# Side-Chain Changes in a Nanobody Facing a Bacterial PH Domain

Target, a PH domain-containing protein from Rhodobacterales: MTWDGKKIVGLRDQTVGENAALYEFLLLPEEQVVREFKSVRDCLICTDRRVISIDVQGLRGKKKEFVSIAYASVTAFSVETAGTFDLDSELKIWLSGMGLVQFEFLKGADVMPLISLLSKATIGAK

Starting binder, a nanobody of 114 residues: QVQLVESGGGLVQAEGSLRLSCLVSGDIPDYNIMGWYRQAPGKQREFVARIFSSGNTSYADSVRGRFTISKDNSKKTLYLQMGSLQPEDTAVYYCRLQSRNAYWGQGTQVTVSS

Predicted starting complex, target first:
């Protein structure tokens, strides 16, 4: 599956640092982790500069793919939040040259810090 | 709720050493990222060092080789050993704990005289 149109589902909150062994080698010295989410197959690390998507369920966990999505590369985003009968929040982001990527979070996941970072990046706030 | 209190700052001569401590109180999450930041007058707060739950560390280039971050979980204390201090290291130093929320201490002043 290409990343254009990819949808990552079942994301729930993790404590920052809980998945550090997966991503600490990727972080720039001044880069701060803001939120972590995890599903059965994927781990999503939100920093102050980017989202890092990690496929952690390859063949017995031996193959891992890391994808770095800079907030600065996002051209548009949409958020659909859970209603009374919805269990999930859905975030869509459109990336120059990469297309649409979708993330679905289980009810109760705190996605507002990620939305704030996306808002600042897409309106060009410094 | 988590509270952070820094101590160990003061006035020191260039090439001197200081050890900062950060006492963490309250219910500390099992997983977190702790670190030290500093802010000189008129400048933005900048990263100094951090330590992950694994014990792995990273440092700003300007302090690498001179500063050492460590922690003692039994004492709920984060440390910053600062060596080879220079006047450019003069700043208020802040302890930070990031988990679901970011918590900051109130800071401790370090002044390095030439």
């Amino acid at each position: 599956m290409t990343w254009d149109g990819k949808k990552i589902v079942g994301l729930r909150d993790q404590t920052v640092g809980e998945n550090a062994a997966l991503y600490e080698f990727l972080l720039l010295p001044e880069e701060q982790v803001v939120r972590e989410f995890k599903s059965v197959r994927d781990c999503l690390i939100c920093t102050d500069r980017r989202v890092i998507s990690i496929d952690v369920q390859g063949l017995r966990g031996k193959k891992k793919e890391f994808v770095s999505i800079a907030y600065a590369s996002v051209t548009a985003f949409s958020v659909e939040t859970a209603g009374t009968f919805d269990l999930d929040s859905e975030l869509k982001i459109w990336l120059s040259g990469m297309g649409l990527v979708q993330f679905e979070f289980l009810k109760g996941a705190d996605v507002m810090p990620l939305i704030s970072l996306l808002s600042k990046a897409t309106i060009g706030a410094k | 709720q988590v509270q952070l209190v820094e101590s160990g700052g003061g006035l020191v001569q260039a090439e001197g050493s200081l050890r900062l401590s950060c006492l963490v109180s309250g219910d500390i999450p099992d997983y977190n990222i702790m670190g030290w930041y500093r802010q000189a007058p008129g400048k933005q707060r900048e990263f100094v060092a951090r330590i992950f739950s694994s014990g792995n560390t990273s440092y700003a280039d300007s302090v690498r080789g001179r500063f050492t971050i460590s922690k003692d979980n039994s004492k709920k204390t984060l440390y910053l050993q600062m060596g080879s201090l220079q006047p450019e290291d003069t700043a208020v130093y802040y302890c930070r704990l990031q988990s679901r929320n970011a918590y900051w201490g109130q800071g401790t002043q370090v002044t390095v005289s030439s």

Both chains are numbered sequentially from their first residue, so the nanobody numbers do not follow an antibody scheme. The sequence used for the target may be one domain of a longer protein.

Every structure and every effect on binding below was computed, not measured, and real binding may differ.

The modelled site on the target combined three kinds of surface. A loop around Thr15, Val16 and Gly17 lay near the strand residues Asp13, Val34 and Arg35. A helix offered Glu18, Ala20, Tyr23, Glu24 and Phe25. A second loop ran from Leu27 to Val33 and included the acidic pair Glu30 and Glu31.

The starting nanobody met this surface with all three of its variable loops (CDRs). From CDR1, Tyr31 and Ile33 lay against the Thr15 to Glu18 stretch. From CDR2, Phe52 touched the helix, while Arg50 and Asn56 made hydrogen bonds to the target. From CDR3, Arg96 met Gln32 and Arg100 formed a salt bridge with Asp13. Each trial below made its change in the current lead, the best design up to that point.

## Trial 1: isoleucine 33 to leucine, glutamine 98 to glutamate

With isoleucine 33 to leucine and glutamine 98 to glutamate, the predicted affinity of the binder for the target fell, and the starting design remained the current lead. Ile33, in CDR1, had lain against Val16, Gly17 and Val33 of the target; Gln98, in CDR3, had touched Val16. The model gave no reliable placement for either new side chain. The safest inference is that at least one of the two suited this surface poorly, but the trial cannot say which.

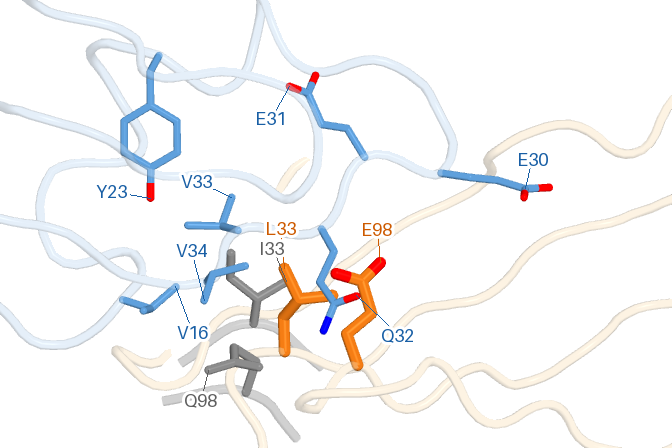
Isoleucine 33 to leucine and glutamine 98 to glutamate, near target residues Val16, Gln32 and Val33, with the old side chains in gray, the new ones in orange and the target in blue. The close-ups each come from a single predicted structure, whose polar contacts are dashed; the text goes by what most predictions agree on, which may be fewer bonds.

## Trial 2: serine 99 to isoleucine

The serine 99 to isoleucine variant was predicted to bind the target better, and it became the current lead. Residue 99 sits in CDR3. Serine had only skirted Thr15, Val16 and Val34, and isoleucine was also at the margin, near Val16, Val34 and Arg35. A larger hydrophobic side chain beside two valines may have helped, though such light contacts do not fully explain the gain.

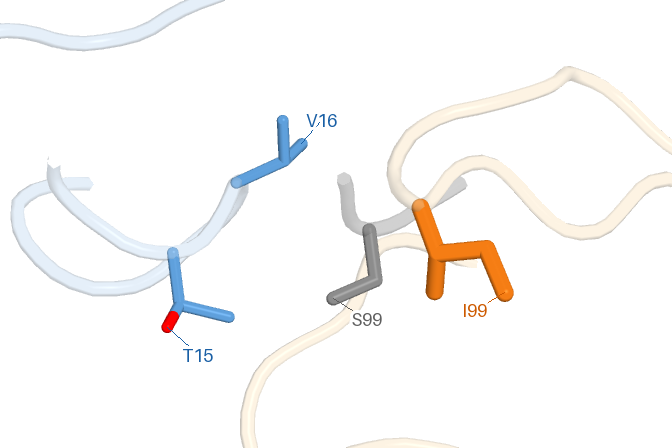
Serine 99 to isoleucine, near target residues Thr15 and Val16.

## Trial 3: arginine 50 to lysine, asparagine 56 to tyrosine

As for arginine 50 to lysine with asparagine 56 to tyrosine, the binder ended up binding better by prediction, and the pair was carried forward. Both positions are in CDR2. The Arg50 side chain had hydrogen-bonded to the target backbone at Leu28, Pro29 and Glu31; Lys50 kept the bonds at Pro29 and Glu31. Asn56 had hydrogen-bonded to Glu24, whereas Tyr56 lay against Glu24 and Phe25. Nearby, Phe52 gained contact with Tyr23 and Ser58 with Pro29, while Ile33 lost Gly17. The new aromatic contact with Phe25 is a plausible contributor, but the two changes were not separated.

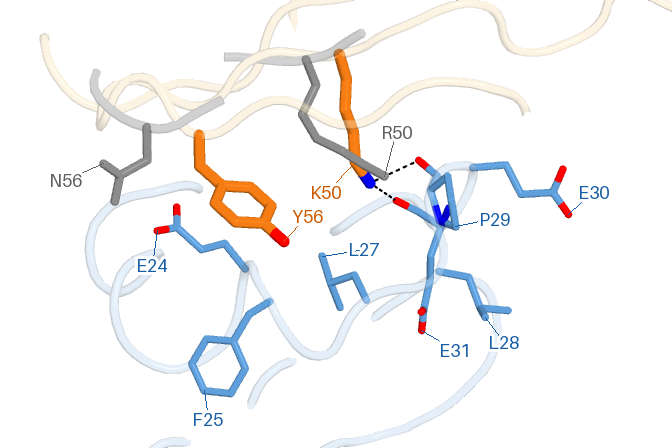
Arginine 50 to lysine and asparagine 56 to tyrosine, near target residues Glu24, Phe25, Pro29 and Glu31.

## Trial 4: phenylalanine 52 to arginine

With phenylalanine 52 to arginine, the predicted affinity of the binder for the target fell sharply, and the current lead stood. Phe52, in CDR2, had rested on Ala20, Tyr23, Glu24 and Leu27 of the target. The model could not place Arg52 with confidence. A likely reason is that a charged, flexible chain is a poor substitute for an aromatic ring on this largely hydrophobic patch.

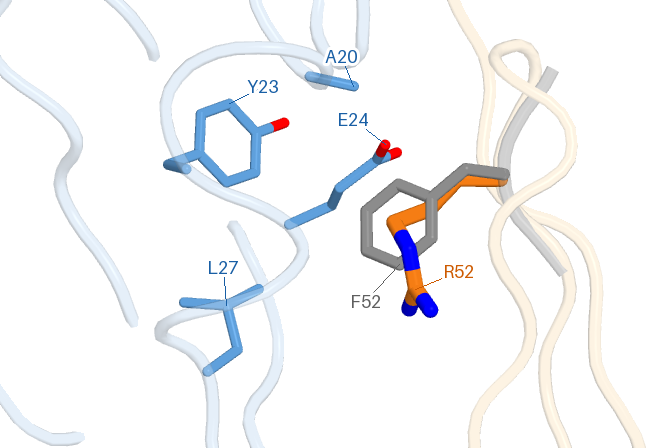
Phenylalanine 52 to arginine, laid onto the earlier design's pose, near target residues Ala20, Tyr23, Glu24 and Leu27.

## Trial 5: tyrosine 59 to phenylalanine

The tyrosine 59 to phenylalanine variant was predicted to bind the target about as well, so the current lead was kept. Residue 59 lies at the end of CDR2, and both side chains only grazed Pro29 of the target. The change removed a hydroxyl group that had no partner on the target, which probably explains the small effect.

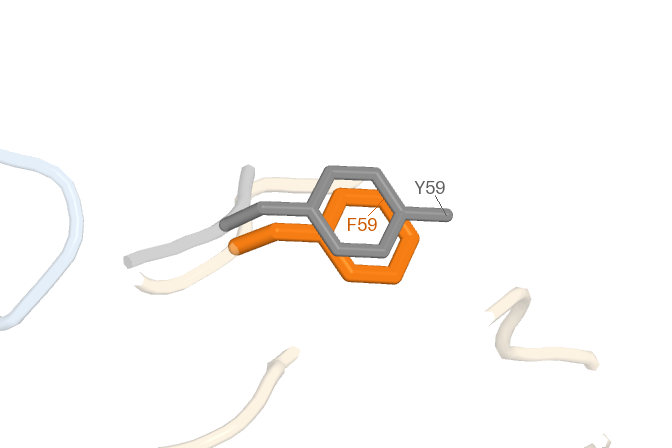
Tyrosine 59 to phenylalanine, with no target residue close enough to be drawn.

## Trial 6: tyrosine 31 to phenylalanine

As for tyrosine 31 to phenylalanine, the binder ended up binding about as well as before, by prediction, and the current lead did not change. In CDR1, Tyr31 had lain against Thr15, Gly17 and Glu18 of the target, and Phe31 touched the same three residues. This suggests that the aromatic ring, not the hydroxyl, does most of the work here.

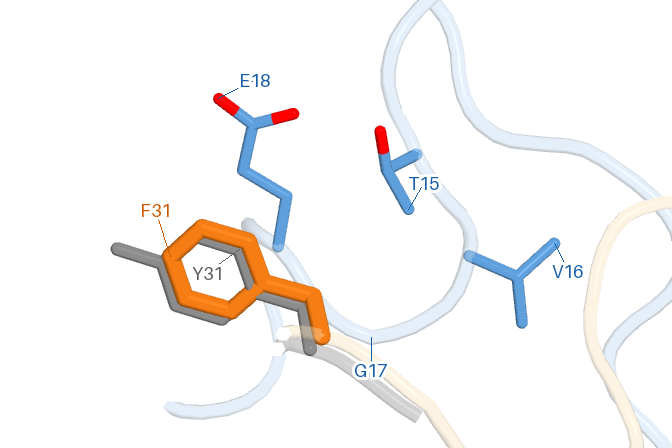
Tyrosine 31 to phenylalanine, near target residues Thr15, Gly17 and Glu18.

## Trial 7: serine 54 to threonine

With serine 54 to threonine, the predicted affinity of the binder for the target rose, and Thr54 was carried forward in the new current lead. Residue 54 is in CDR2, where both serine and threonine hydrogen-bonded to Glu24 of the target. Threonine kept the hydroxyl and added a methyl group. That extra bulk may have helped, although no new contact accounts for the gain.

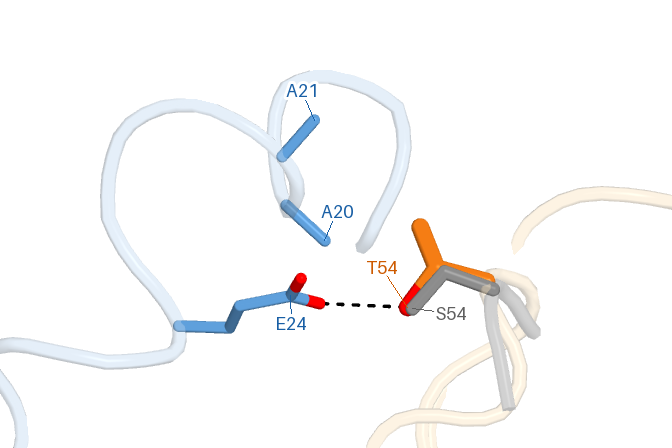
Serine 54 to threonine, near target residues Ala20, Ala21 and Glu24.

## Trial 8: isoleucine 33 to tyrosine, arginine 100 to lysine

The variant with isoleucine 33 to tyrosine and arginine 100 to lysine was predicted to bind the target much worse, and the current lead stood. Ile33 had lain against Val16 and Val33. Arg100, in CDR3, had formed salt bridges with Asp13 and Asp110 of the target, close to the like charge of Arg35, and its backbone had hydrogen-bonded to Arg35. Neither new side chain was placed reliably. Tyrosine is bulkier and more polar than isoleucine, which may have hurt, but the share of each change is unknown.

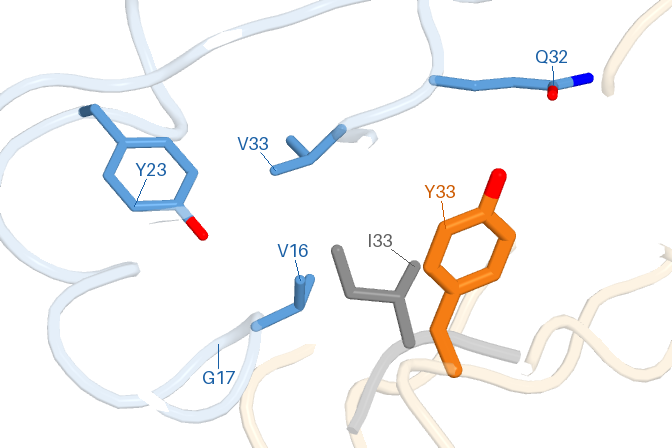
Isoleucine 33 to tyrosine, near target residues Val16, Gly17, Tyr23 and Val33.

## Trial 9: phenylalanine 52 to asparagine

As for phenylalanine 52 to asparagine, the binder ended up binding far worse by prediction, and Phe52 was retained. The lost contacts were again those with Ala20, Tyr23, Glu24 and Leu27 of the target, and Asn52 had no dependable position in the model. Asparagine is small and polar, so it probably could not replace the hydrophobic contact of the ring.

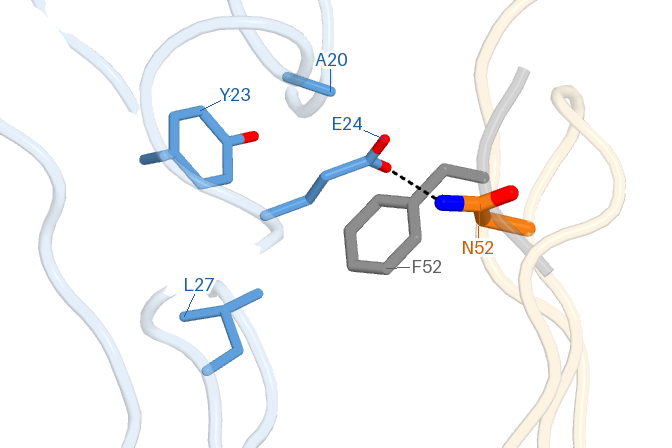
Phenylalanine 52 to asparagine, near target residues Ala20, Tyr23, Glu24 and Leu27.

## Trial 10: tyrosine 56 to asparagine, serine 58 to alanine

With tyrosine 56 to asparagine and serine 58 to alanine, the predicted affinity of the binder for the target stayed where it was, and the current lead was kept. Tyr56 had touched Glu24 and Phe25; Asn56 gave up Phe25 but hydrogen-bonded to Glu24. The Ser58 side chain had hydrogen-bonded to the backbone of Pro29, while Ala58 only touched that residue. Phe52 also lost Tyr23, as Ile33 gained Gly17 and Thr54 gained Ala20. The new bond to Glu24 may have offset some losses, though the two changes came together.

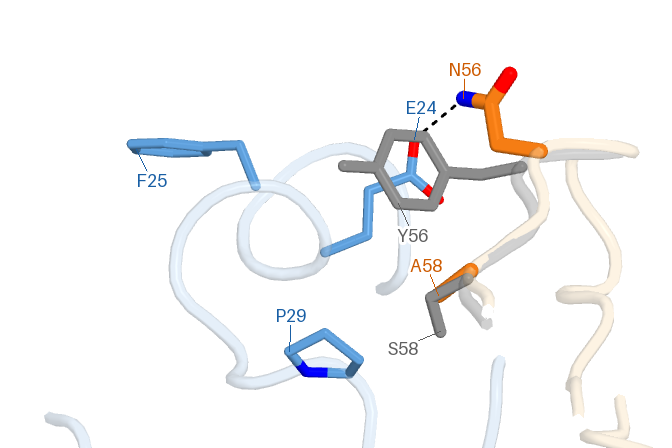
Tyrosine 56 to asparagine and serine 58 to alanine, near target residues Glu24, Phe25 and Pro29.

## Trial 11: tyrosine 56 to valine

The tyrosine 56 to valine variant was predicted to bind the target much worse, and Tyr56 stayed in the current lead. Val56 still touched Glu24 but lost Phe25. Elsewhere, Phe52 lost Tyr23 and Gln98 gained Val16. Valine offers neither tyrosine's aromatic ring nor asparagine's hydrogen-bonding group, which may be why it fared so poorly beside Glu24.

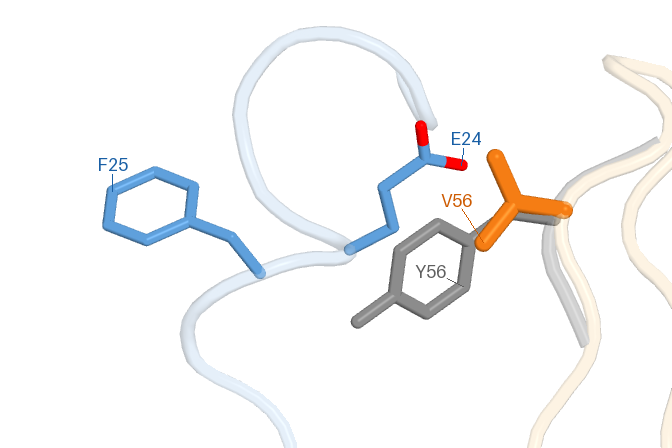
Tyrosine 56 to valine, near target residues Glu24 and Phe25.

## Trial 12: glutamine 98 to valine

As for glutamine 98 to valine, the binder ended up binding much worse by prediction, and the current lead stood. Gln98 had only brushed Val16, Val33 and Val34 of the target, while Val98 settled against Val16. Ile99 and Arg100 gained contacts too, with Thr15 and Val16 for the first and Asp13 for the second. In exchange, Tyr37 lost its hydrogen bond to Gln32, Arg96 lost its packing on Gln32, and Phe52 lost Tyr23. The inference is that valine's own contact came at its neighbors' expense.

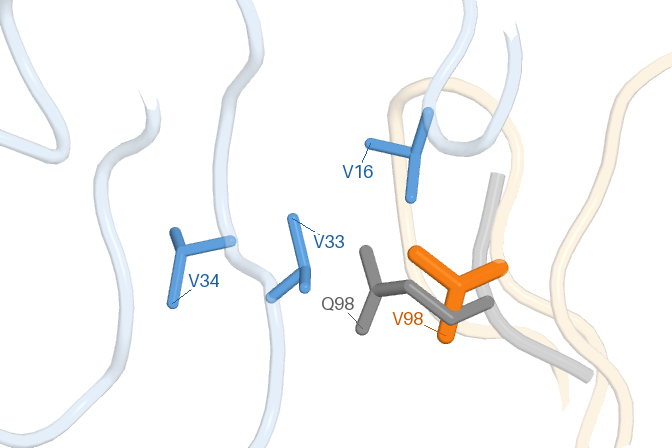
Glutamine 98 to valine, near target residues Val16, Val33 and Val34.

## Trial 13: phenylalanine 52 to proline

With phenylalanine 52 to proline, the predicted affinity of the binder for the target fell a long way, and Phe52 was kept. No trustworthy position emerged for Pro52 against Ala20, Tyr23, Glu24 and Leu27. Proline is smaller, not aromatic, and restricts the backbone, any of which could have cost the contact.

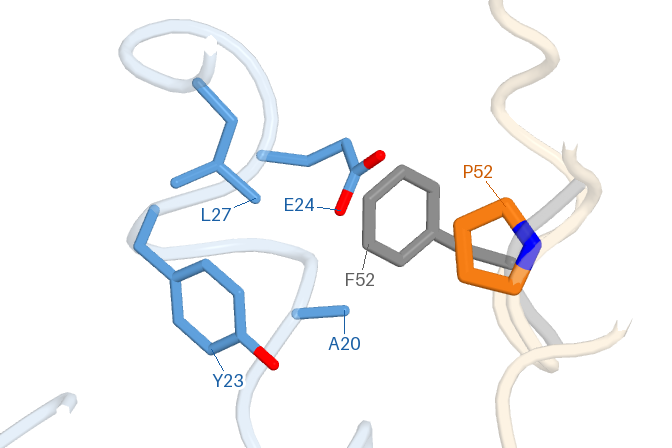
Phenylalanine 52 to proline, near target residues Ala20, Tyr23, Glu24 and Leu27.

## Trial 14: phenylalanine 52 to tryptophan

The phenylalanine 52 to tryptophan variant was predicted to bind the target much worse, leaving the current lead in place. Tryptophan is aromatic, like phenylalanine, yet the model did not place it reliably on the same helix patch. Its greater size is the likely problem, which suggests that this position depends on fit as well as aromaticity.

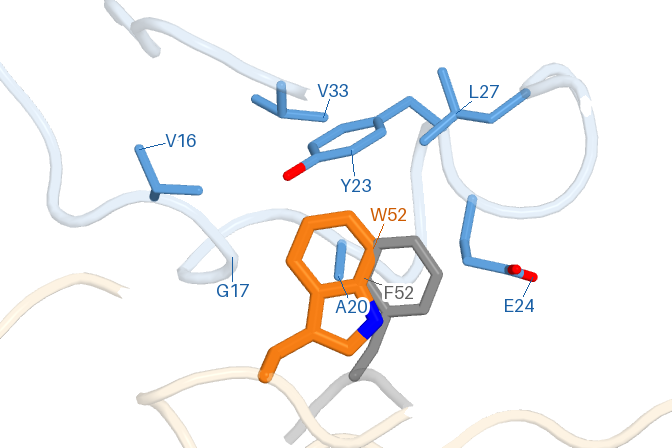
Phenylalanine 52 to tryptophan, near target residues Ala20, Tyr23, Glu24 and Leu27.

## Trial 15: tyrosine 56 to proline, tyrosine 59 to proline

As for tyrosine 56 to proline with tyrosine 59 to proline, the binder ended up binding worse by prediction, and neither change was adopted. Pro56 kept Glu24 but lost Phe25, and Pro59 remained at the fringe near Pro29 of the target. Lys50 gained a hydrogen bond to the backbone of Leu28, while Thr54 lost its bond to Glu24. Proline's rigidity may have disturbed CDR2, but the trial does not show which substitution mattered.

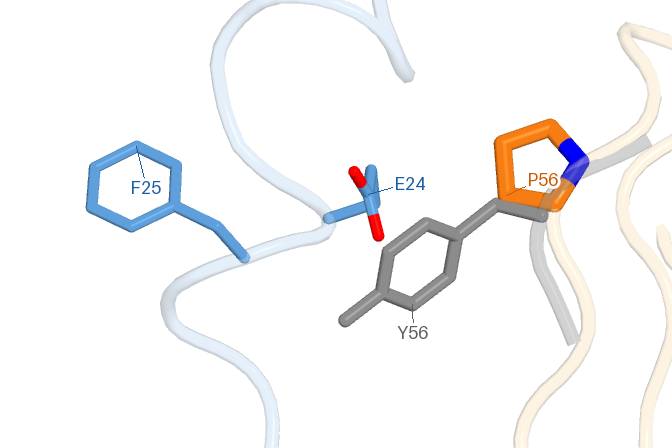
Tyrosine 56 to proline, near target residues Glu24 and Phe25.

## Trial 16: tyrosine 31 to phenylalanine, lysine 50 to isoleucine

With tyrosine 31 to phenylalanine and lysine 50 to isoleucine, the predicted affinity of the binder for the target fell steeply, and the current lead stood. Neither new side chain was confidently placed. Phenylalanine 31 had made little difference alone in Trial 6, so suspicion falls on residue 50. The Lys50 side chain had hydrogen-bonded to the backbone of Pro29 and Glu31, which isoleucine's side chain cannot do.

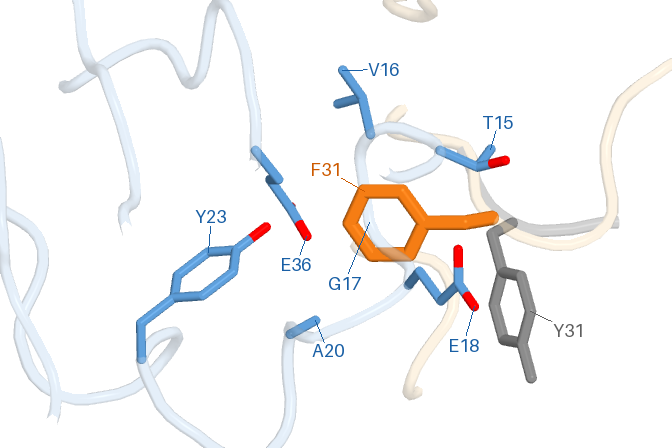
Tyrosine 31 to phenylalanine, laid onto the earlier design's pose, near target residues Thr15, Gly17 and Glu18.

## Trial 17: tyrosine 59 to histidine

The tyrosine 59 to histidine variant was predicted to bind the target about as well, and the current lead was kept. His59, like Tyr59, came only marginally near Pro29. Lys50 gained a hydrogen bond to the backbone of Leu28, without a predicted benefit. The position's slight contact with the target probably explains its tolerance.

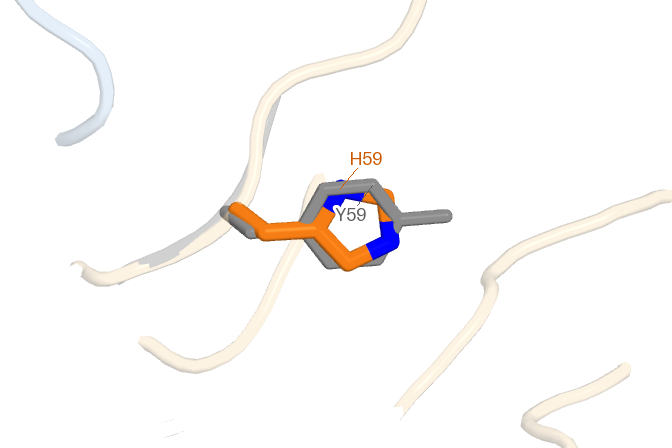
Tyrosine 59 to histidine, with no target residue close enough to be drawn.

## Trial 18: arginine 100 to tyrosine

As for arginine 100 to tyrosine, the binder ended up binding far worse by prediction, and Arg100 was retained. Tyr100 kept the backbone hydrogen bond to Arg35 but lost the salt bridges with Asp13 and Asp110. Gln98 gained contact with Val16. The likely cost was the loss of a positive charge facing two acidic residues.

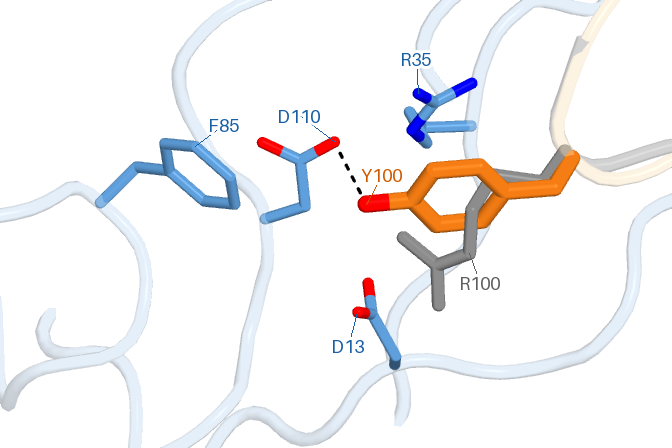
Arginine 100 to tyrosine, near target residues Asp13, Arg35, Phe85 and Asp110.

## Trial 19: arginine 100 to glycine

With arginine 100 to glycine, the predicted affinity of the binder for the target dropped greatly, and the current lead stood. Gly100 also kept the backbone bond to Arg35, and Gln98 again touched Val16. With no side chain, glycine could not form the salt bridges to Asp13 and Asp110, which points once more to the missing charge.

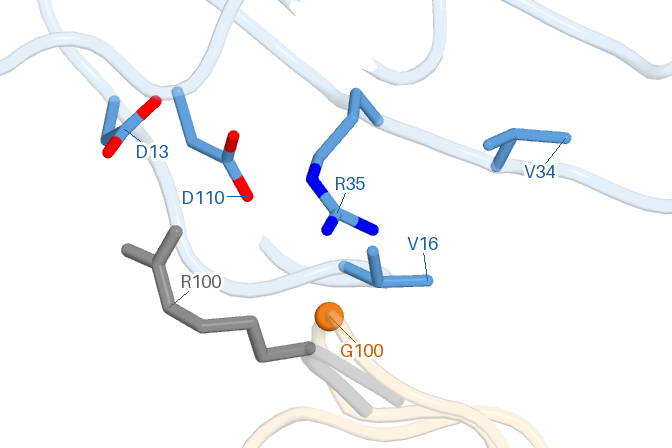
Arginine 100 to glycine, near target residues Asp13, Arg35 and Asp110.

## The best design

The best design was the lead set in Trial 7. It differs from the start by lysine 50, threonine 54, tyrosine 56 and isoleucine 99, and it was predicted to bind far better than the start. Its modelled interface carries moderate confidence.

Best design: QVQLVESGGGLVQAEGSLRLSCLVSGDIPDYNIMGWYRQAPGKQREFVAKIFSTGYTSYADSVRGRFTISKDNSKKTLYLQMGSLQPEDTAVYYCRLQIRNAYWGQGTQVTVSS

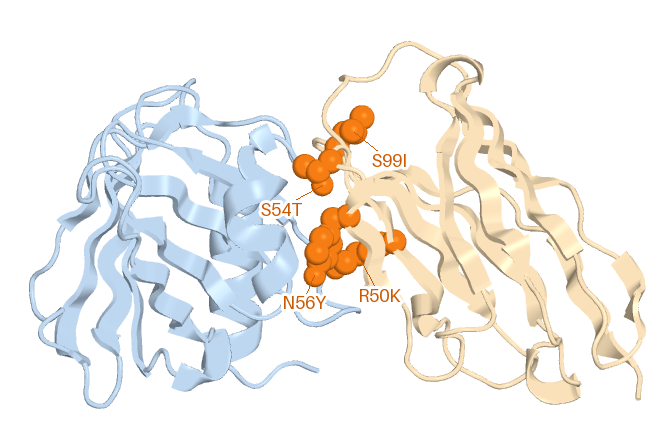
The whole final complex, with the target in pale blue, the binder in pale orange and the side chains that differ from the start as orange spheres.

## What this target wants from a binder

The predictions favor phenylalanine at binder position 52, against Ala20, Tyr23, Glu24 and Leu27 of the target. Arginine, asparagine, proline and tryptophan all fared far worse there, so the ring and its size both seem to matter. They also favor arginine at position 100, facing Asp13 and Asp110. Tyrosine and glycine each failed badly alone; lysine was tried only beside another change, so its own effect remains open.

At position 50, the predictions favor a basic side chain that can hydrogen-bond to the backbone of the Pro29 to Glu31 loop. Lysine arrived in a winning pair, and isoleucine in a losing one. Near Glu24, they favor threonine over serine at position 54. At position 56, tyrosine or perhaps asparagine looks suitable, valine does not, and proline is doubtful.

In CDR3, isoleucine is favored over serine at position 99, and glutamine over valine at position 98. Glutamate at 98 remains uncertain because it was tested only in a pair. Isoleucine 33 is worth keeping, although its two replacements were never tested alone. An aromatic residue suits position 31, where tyrosine and phenylalanine were equivalent. Position 59 accepts tyrosine, phenylalanine or histidine, making it a poor place to seek large gains.

Overall, the predictions favor a well-fitted aromatic ring on the helix, positive charge facing the acidic residues, and hydrogen bonds to the Pro29 to Glu31 loop. They advise against giving up any of these for a new contact elsewhere.